# Changing a minibinder against KdsC

The target is the bacterial 3-deoxy-D-manno-octulosonate 8-phosphate phosphatase KdsC.

Target sequence: MDEKIKAKAQNIEMIGMDIDGVLTPGDIVIMESGEEIKSWNVKDRLGFNLARRAGNLRFAWISGRGCKQVEQRVEDLRIEAVRLKRLDKGKALEEILQEFKLKTENFAYIGDDLVDIPVLKRAGLSFCPKDAPEEVKRVVDCVTQTEGGRGVLREVVELILKLQGKWEKATGEYCNK

Starting binder sequence: MRLTAEEKLERLARRLAELLRDPRRPVYEVMEEISPIYGAALREADSPEEEEAKWEVRSREFRRWRARRDR

Structure prediction before any mutation:
């Protein structure tokens, strides 16, 4: 459809993302113990698995926050690059690109708020959730049809894999077995 | 001299074990320090099977470290 987006998708090898407001709705539930609970979407869990089956997409999480649940989910979802408690997301991006020998054109980013703008402007392909602020929507390549926490990662993975011609490979274990 | 896939895995395991000696370090610092070691190991992989094995080593060493930390 959009030939510019299709061309950019061909180069993507890693998908970076914020956590709160992207993988979660951004709500904070605080238990009496003081622990924070995050609400994760099961569609995104399968999205990570589909990208792995295609064999080409790696993941990075870049967050200004950190908590026990995020640390645990990194292992569960096999996130290759993690930066927590990092307010300067542009620097975090530079570090990750160097670690994985990637150019910005190989890096997609999903961000939902103003702190993500430095990364969104530099990413080779950029996304924000439907419910992101207008300032964020104006700088991204694509605004997703889903809201934060409602399957945004899954939507982005499906789009990229389809545009790369790898969707059938990614889904084959489910659809053809 | 070229390393076998098994020798590359052993090297990765040794580097991670050294990094992960102290169980009292903050988890987020450890996760950030694992990243470049793991990234370098992935660049050396010659097949998807080798990549999977490297993830398994990384995950194993991190789980061992976390178990000592979280007792």
């Amino acid at each position: 459809m959009d030939e510019k987006i299709k061309a950019k998708a061909q180069n993507i090898e890693m998908i970076g993302m914020d956590i709160d407001g992207v993988l979660t709705p951004g709500d904070i539930v605080i238990m009496e113990s003081g622990e924070e609970i995050k609400s994760w979407n099961v569609k995104d869990r399968l999205g990570f698995n589909l990208a792995r089956r295609a064999g080409n997409l790696r993941f990075a999480w870049i967050s200004g926050r950190g908590c026990k649940q995020v640390e645990q989910r990194v292992e569960d979802l096999r996130i290759e690059a993690v930066r927590l408690k990092r307010l300067d997301k542009g620097k975090a991006l530079e570090e990750i690109l160097q670690e994985f020998k990637l150019k910005t054109e190989n890096f997609a980013y999903i961000g939902d708020d103003l702190v993500d703008i430095p990364v969104l402007k530099r990413a080779g392909l950029s996304f924000c959730p439907k419910d992101a602020p207008e300032e964020v929507k104006r700088v991204v390549d694509c605004v997703t049809q889903t809201e934060g926490g409602r399957g945004v990662l899954r939507e982005v993975v499906e789009l990229i894999l389809k545009l790369q011609g790898k969707w059938e490979k990614a889904t084959g274990e489910y659809c053809n077995k | 001299m070229r390393l076998t896939a098994e020798e590359k895995l052993e090297r990765l395991a040794r580097r991670l074990a050294e990094l992960l000696r102290d169980p009292r370090r903050p988890v987020y610092e450890v996760m950030e320090e694992i990243s470049p070691i793991y990234g370098a190991a992935l660049r050396e992989a010659d097949s998807p099977e080798e990549e999977e094995a490297k993830w398994e080593v990384r995950s194993r060493e991190f789980r061992r470290w976390r178990a000592r930390r979280d007792r």

All structures and binding outcomes here are computed predictions, not measurements.

## Trial 1: G39A+R66N

Predicted affinity for the G39A+R66N variant goes down. In the parent, the starting design, G39 on helix 2 only grazes target F100, and R66 on helix 3 has no lasting partner. The variant cannot be placed reliably, so contacts cannot show which change is responsible. The parent stays.

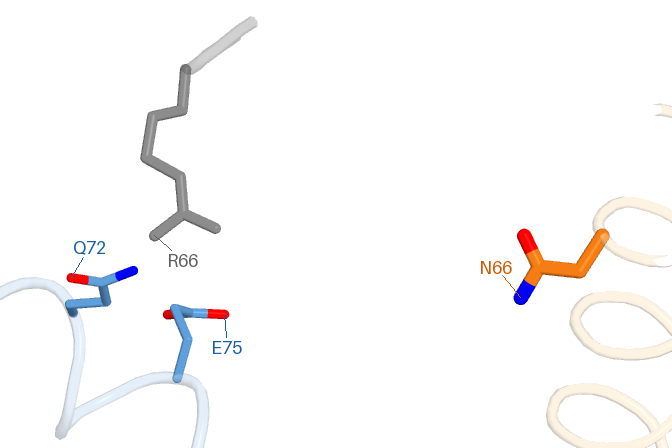
R66N overlaid on the parent's pose near target Q72 and E75, with the old side chain gray, the new one orange and target residues blue. In every panel, a dashed line is a polar contact in that particular model; the discussion ignores those that don't recur across predictions.

## Trial 2: K54L

Assuming the binder acquires K54L, the modelled complex is more stable. Neither lysine nor leucine at this helix 3 position holds a contact with the target, so the interface offers no explanation. Leucine may help the binder's own fold. K54L joins the parent.

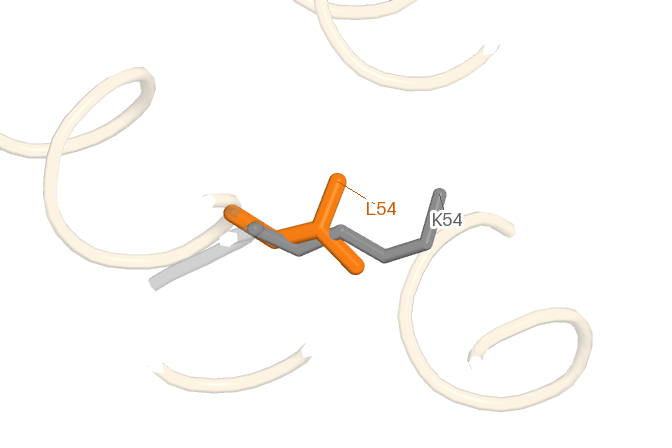
K54L, with no target residue close enough to draw.

## Trial 3: M31Y

For M31Y, we'd expect binding on par with the parent's. On helix 2, M31 rests against target E71 and V74. Tyrosine keeps V74, reaches V82 and L84, and hydrogen-bonds to the E71 backbone. The cost of burying its hydroxyl may cancel the wider contact. The parent keeps methionine.

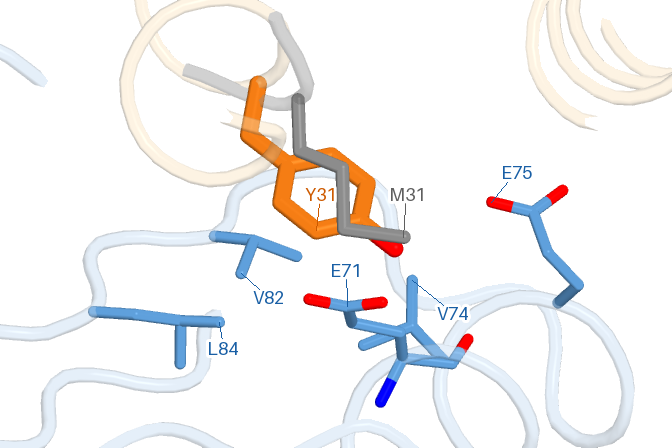
M31Y with target E71, V74, E75, V82 and L84.

## Trial 4: M31F+E32A

Predicted affinity for M31F+E32A goes up. Binder F31 retains methionine's contacts and extends to target V82 and L84, covering a hydrophobic patch with no hydroxyl to accommodate. A32 still touches target R83 but gives up glutamate's salt bridge to R86. Elsewhere, binder S35 and S59 gain hydrogen bonds to target R83 and E75, and binder R69 pairs with target E71.

The ring is a plausible source of the gain, but neither change is tested alone. Both are carried forward.

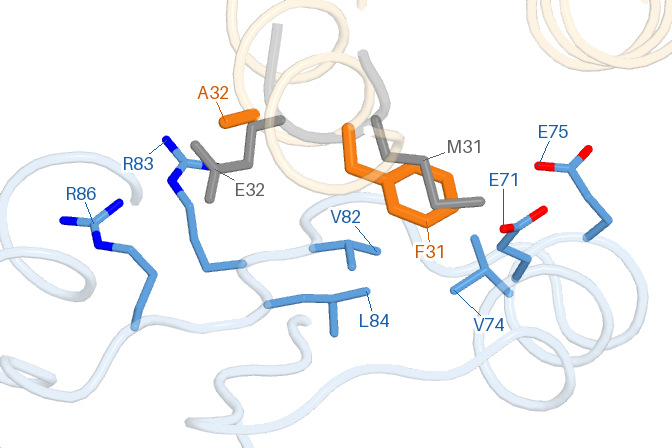
M31F+E32A with target E71, V74, V82, R83, L84 and R86.

## Trial 5: S35E

With S35E, the complex is predicted to be much less stable. The parent's S35, on helix 2, hydrogen-bonds to target R83 and E99, while the variant has no dependable pose. Glutamate is probably too long for this spot and would bring negative charge close to E99. Serine stays.

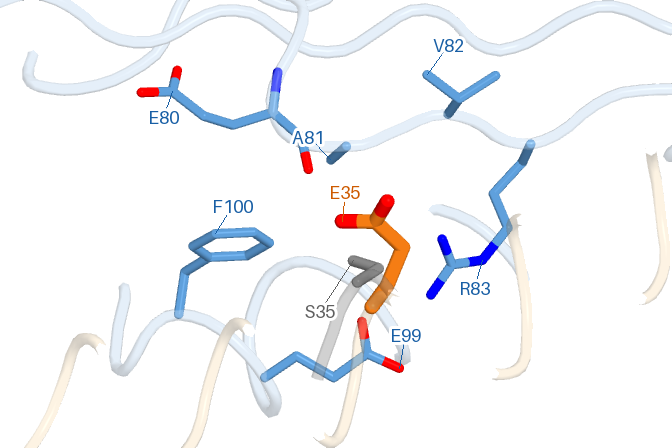
S35E with target E80, A81, V82, R83, E99 and F100.

## Trial 6: G39A

For G39A alone, we'd expect far stronger binding than the parent's. Glycine only brushes target E99 and F100, whereas alanine's methyl group settles against both. It likely fills a small gap and may also steady helix 2, since alanine favors helices more than glycine does.

This casts suspicion on R66N in trial 1, although the parent has changed since then. G39A is carried forward.

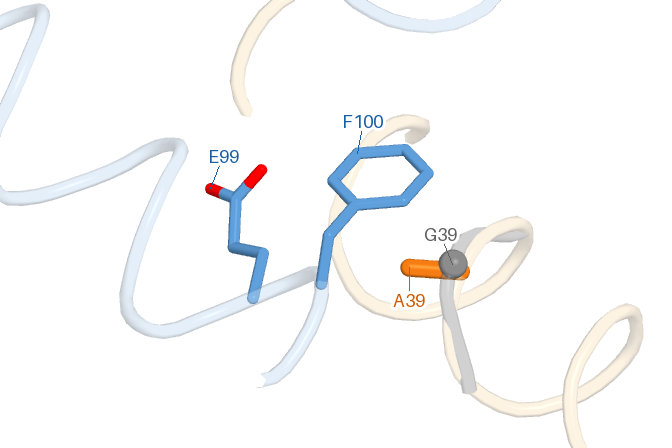
G39A with target E99 and F100.

## Trial 7: E51K

Predicted affinity for E51K falls. Binder E51, on helix 3, forms a salt bridge with target R58. Lysine cannot pair with arginine and only skims target N56. Farther along the helix, R66 loses a hydrogen bond to target Q72 and R69 loses its bridge to target E71, suggesting that E51 helps position the whole helix. The parent is unchanged.

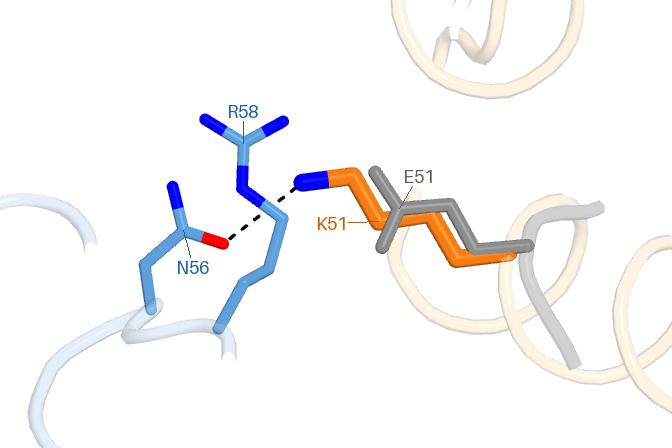
E51K with target N56 and R58.

## Trial 8: Y28F+A39S

If the binder acquires Y28F+A39S, the modelled complex is far less stable. F28, on helix 2, lies against target L84 and K85 as tyrosine does. S39 still meets target F100 and hydrogen-bonds to the E99 backbone. However, binder S35 loses its bond to target R83, and binder E56 its salt bridge to target R78.

A polar hydroxyl may suit the space beside F100 poorly, but the two changes are not separated. Neither is kept.

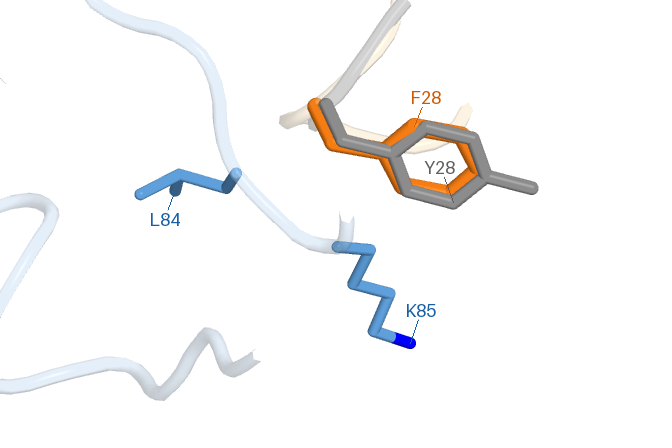
Y28F with target L84 and K85.

## Trial 9: V27L

For V27L, we'd expect weaker binding than the parent's. Valine on helix 2 touches target E71. Leucine adds L84, while the distant bridge from binder E56 to target R78 disappears. The larger side chain may nudge the binder out of position, so an added contact need not help. Valine stays.

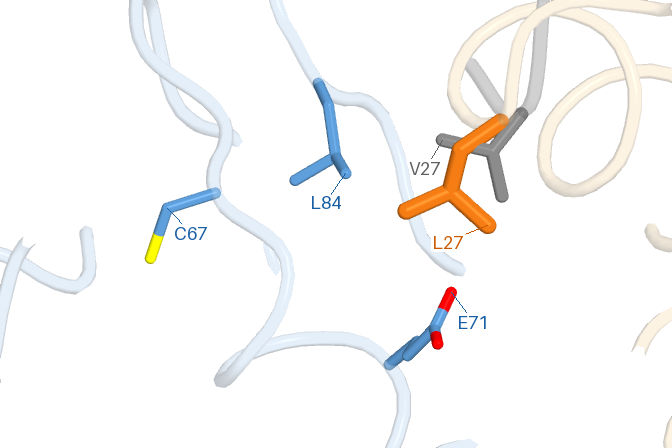
V27L with target C67, E71 and L84.

## Trial 10: E51L+D70E

Predicted affinity for E51L+D70E drops. Binder L51 has only glancing contact with target R58 in place of the salt bridge. At the end of helix 3, D70 grazes target K68, and E70 has no steady partner. Binder R66 and R69 lose the same bonds as in trial 7, which points toward position 51, though D70E may contribute. The parent stands.

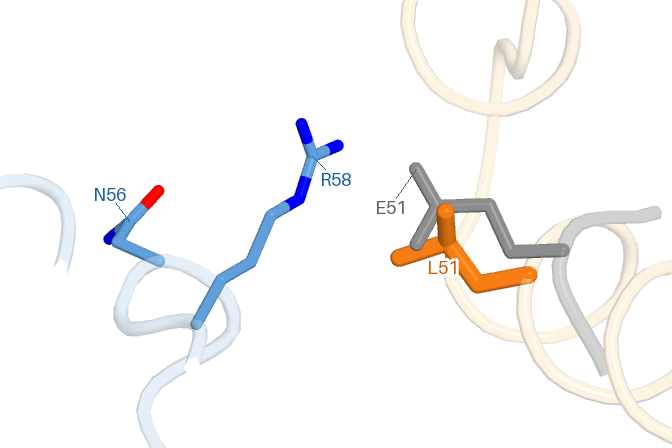
E51L with target N56 and R58.

## Trial 11: Y28E

With Y28E, the complex is predicted to be more stable. Binder E28 preserves tyrosine's contacts with target L84 and K85 and adds a salt bridge to K85. Its methylene groups appear to supply enough packing without a ring, while its tip complements the lysine's charge. Y28E enters the parent.

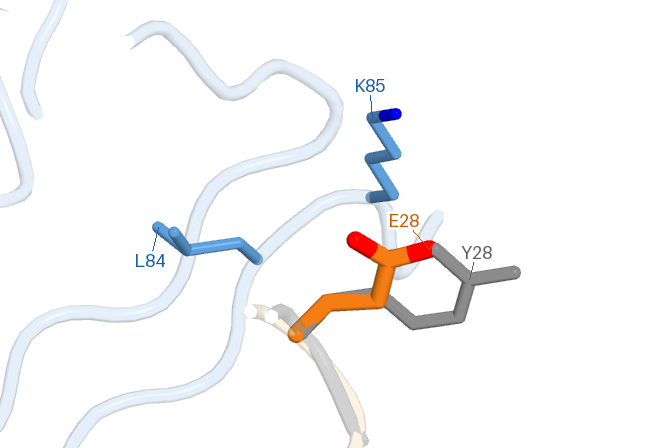
Y28E with target L84 and K85.

## Trial 12: L9A

For L9A, expected binding matches the parent's. This position is on helix 1, where neither leucine nor alanine engages the target, and the smaller side chain appears to be tolerated. The parent keeps leucine.

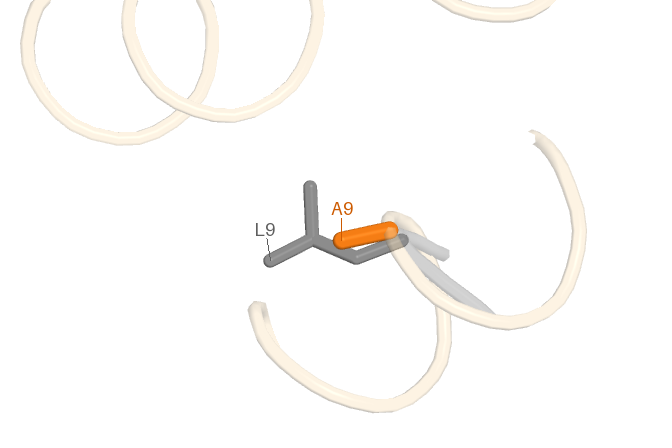
L9A, with no target residue within drawing range.

## Trial 13: A32P

Predicted affinity for A32P stays about the same. Proline leans on target R83 as alanine does, although binder S35 loses its hydrogen bond to that arginine. Proline often distorts helices, but any such cost goes unseen in this prediction. Alanine remains.

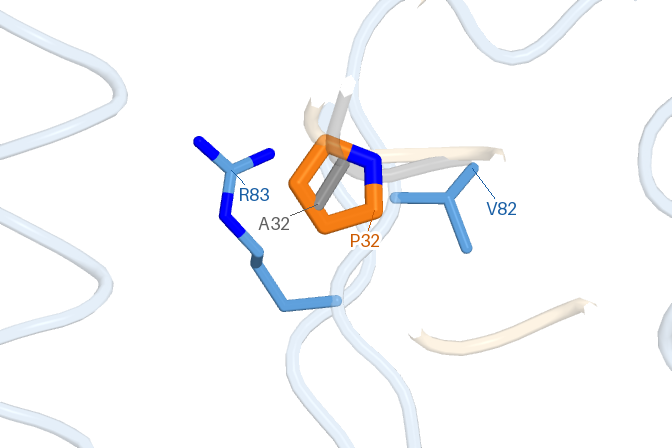
A32P with target V82 and R83.

## Trial 14: E52L

Assuming the binder acquires E52L, the modelled complex is about as stable as before. Leucine on helix 3 replaces a salt bridge to target R78 with a faint touch, and binder E56 loses its bridge there too. Binder R58 trades its pairing with target E75 for hydrogen bonds to the backbone of target I79 and E80, which may compensate. The change is not adopted.

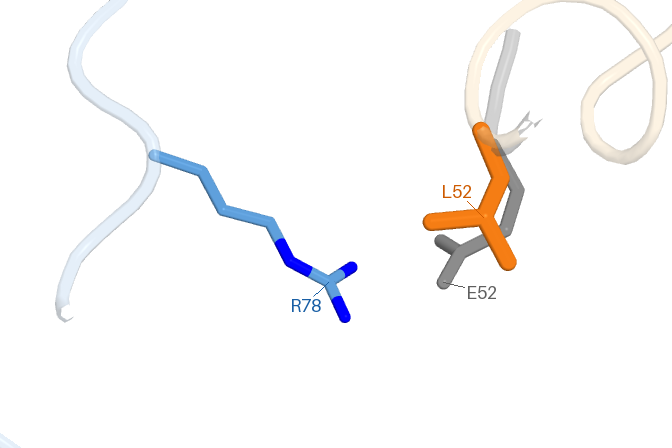
E52L with target R78.

## Trial 15: S35L

For S35L, we'd expect binding weaker than the parent's. Leucine exchanges serine's hydrogen bonds for contact with target A81, E99 and F100. The surroundings rearrange: binder Y38 and W55 make new contacts with target E80, while binder L42 leaves target R58 and binder R58 lets go of target E75. Together with S35E, this suggests that the site prefers a small hydrogen-bonding side chain. Serine is retained.

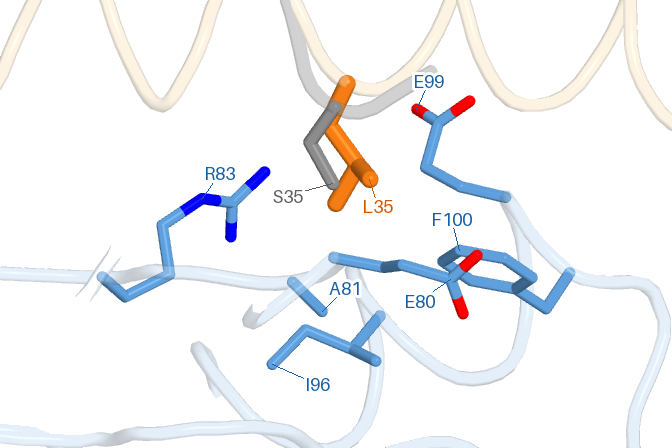
S35L with target A81, R83, E99 and F100.

## Trial 16: A32D

Predicted affinity for A32D is essentially unchanged. Where alanine simply touches target R83, aspartate forms salt bridges with R83 and R86. Such pairs may only repay the cost of displacing water from the charges. Alanine stays at this evidently permissive position.

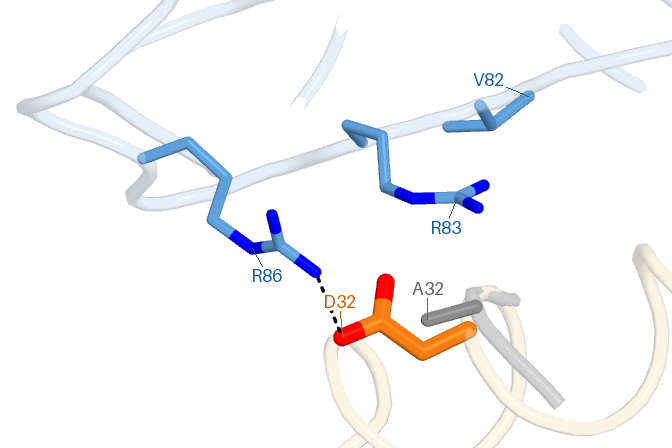
A32D with target V82, R83 and R86.

## Trial 17: L9A+E52D

With L9A+E52D, the complex is predicted to be about as stable as the parent's. Binder A9 again makes no steady contact. The shorter D52 still bridges to target R78, though binder E56 no longer does. As in trial 14, that second bridge seems dispensable. Neither change is adopted.

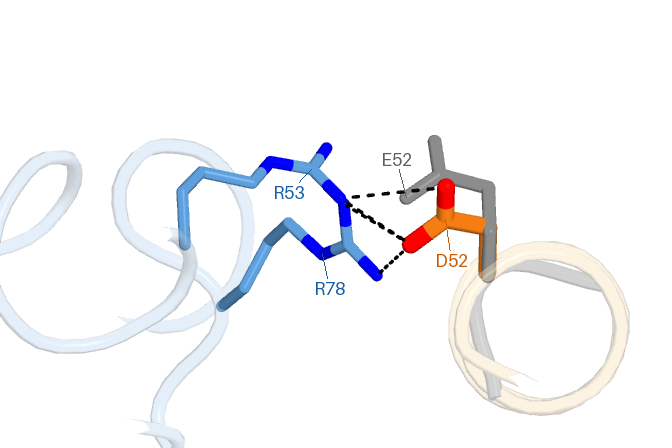
E52D with target R53 and R78.

## Trial 18: E28L+E52K

For E28L+E52K, we'd expect far weaker binding than the parent's. Binder L28 still touches target L84 and K85 but cannot form the salt bridge. Binder K52 puts a positive charge against target R78, where glutamate offered attraction. Binder F31, A32 and E56 also lose contact with target V82, R83 and R78, respectively.

Because E52L is tolerated, repulsion is a likelier problem at position 52 than the missing bridge, but its share cannot be separated from that of E28L. The parent stays.

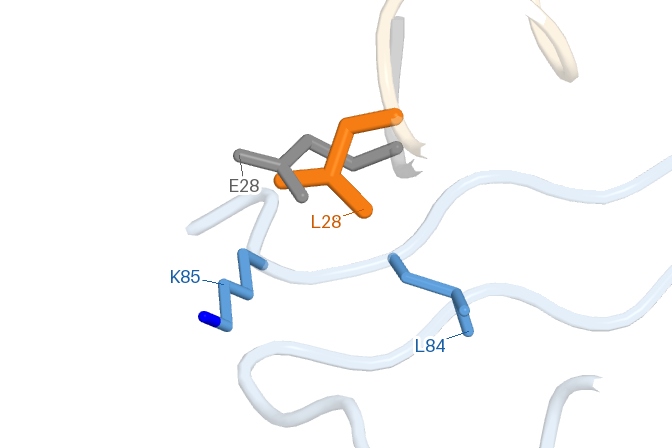
E28L with target L84 and K85.

## The resulting design

The best design is the one from trial 11, carrying Y28E+M31F+E32A+G39A+K54L. It is predicted to bind far better than the starting design, with a confidently modelled interface.

Final binder sequence: MRLTAEEKLERLARRLAELLRDPRRPVEEVFAEISPIYAAALREADSPEEEEALWEVRSREFRRWRARRDR

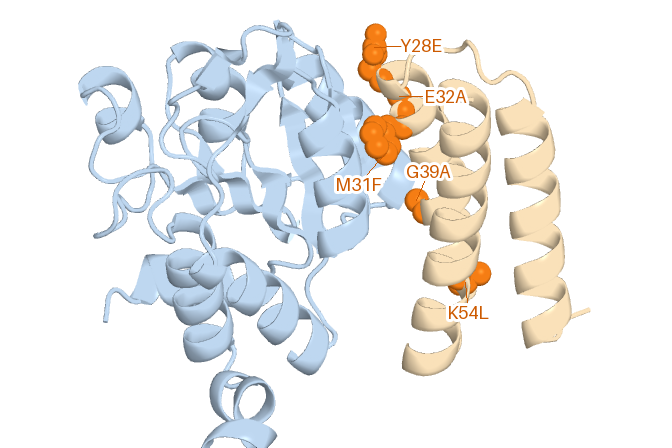
The final complex, with the target pale blue, the binder pale orange and side chains that differ from the start as orange spheres.

## What this target wants from a binder

On binder helix 2, the predictions favor close fit. Alanine at 39, against target E99 and F100, gives the largest predicted gain of any single change. Serine suits 35, between target R83 and E99, and valine is preferred to leucine at 27. Phenylalanine at 31 covers target V74, V82 and L84, though its benefit appears only together with E32A. Glutamate at 28 complements target K85, while position 32 accepts alanine, proline or aspartate.

On helix 3, the predictions favor glutamate at 51, facing target R58. Position 52 tolerates an acid or leucine, and leucine at 54 helps without steady target contact. Binder W55, R58, S59, F62, R66 and R69 extend the interface along target E71 to I79, though none is tested alone.

The predictions argue against extra bulk at 27 and 35 and against losing the acid at 51. Less certainly, since these come from paired changes, they disfavor serine at 39, asparagine at 66 and a positive charge facing target R78.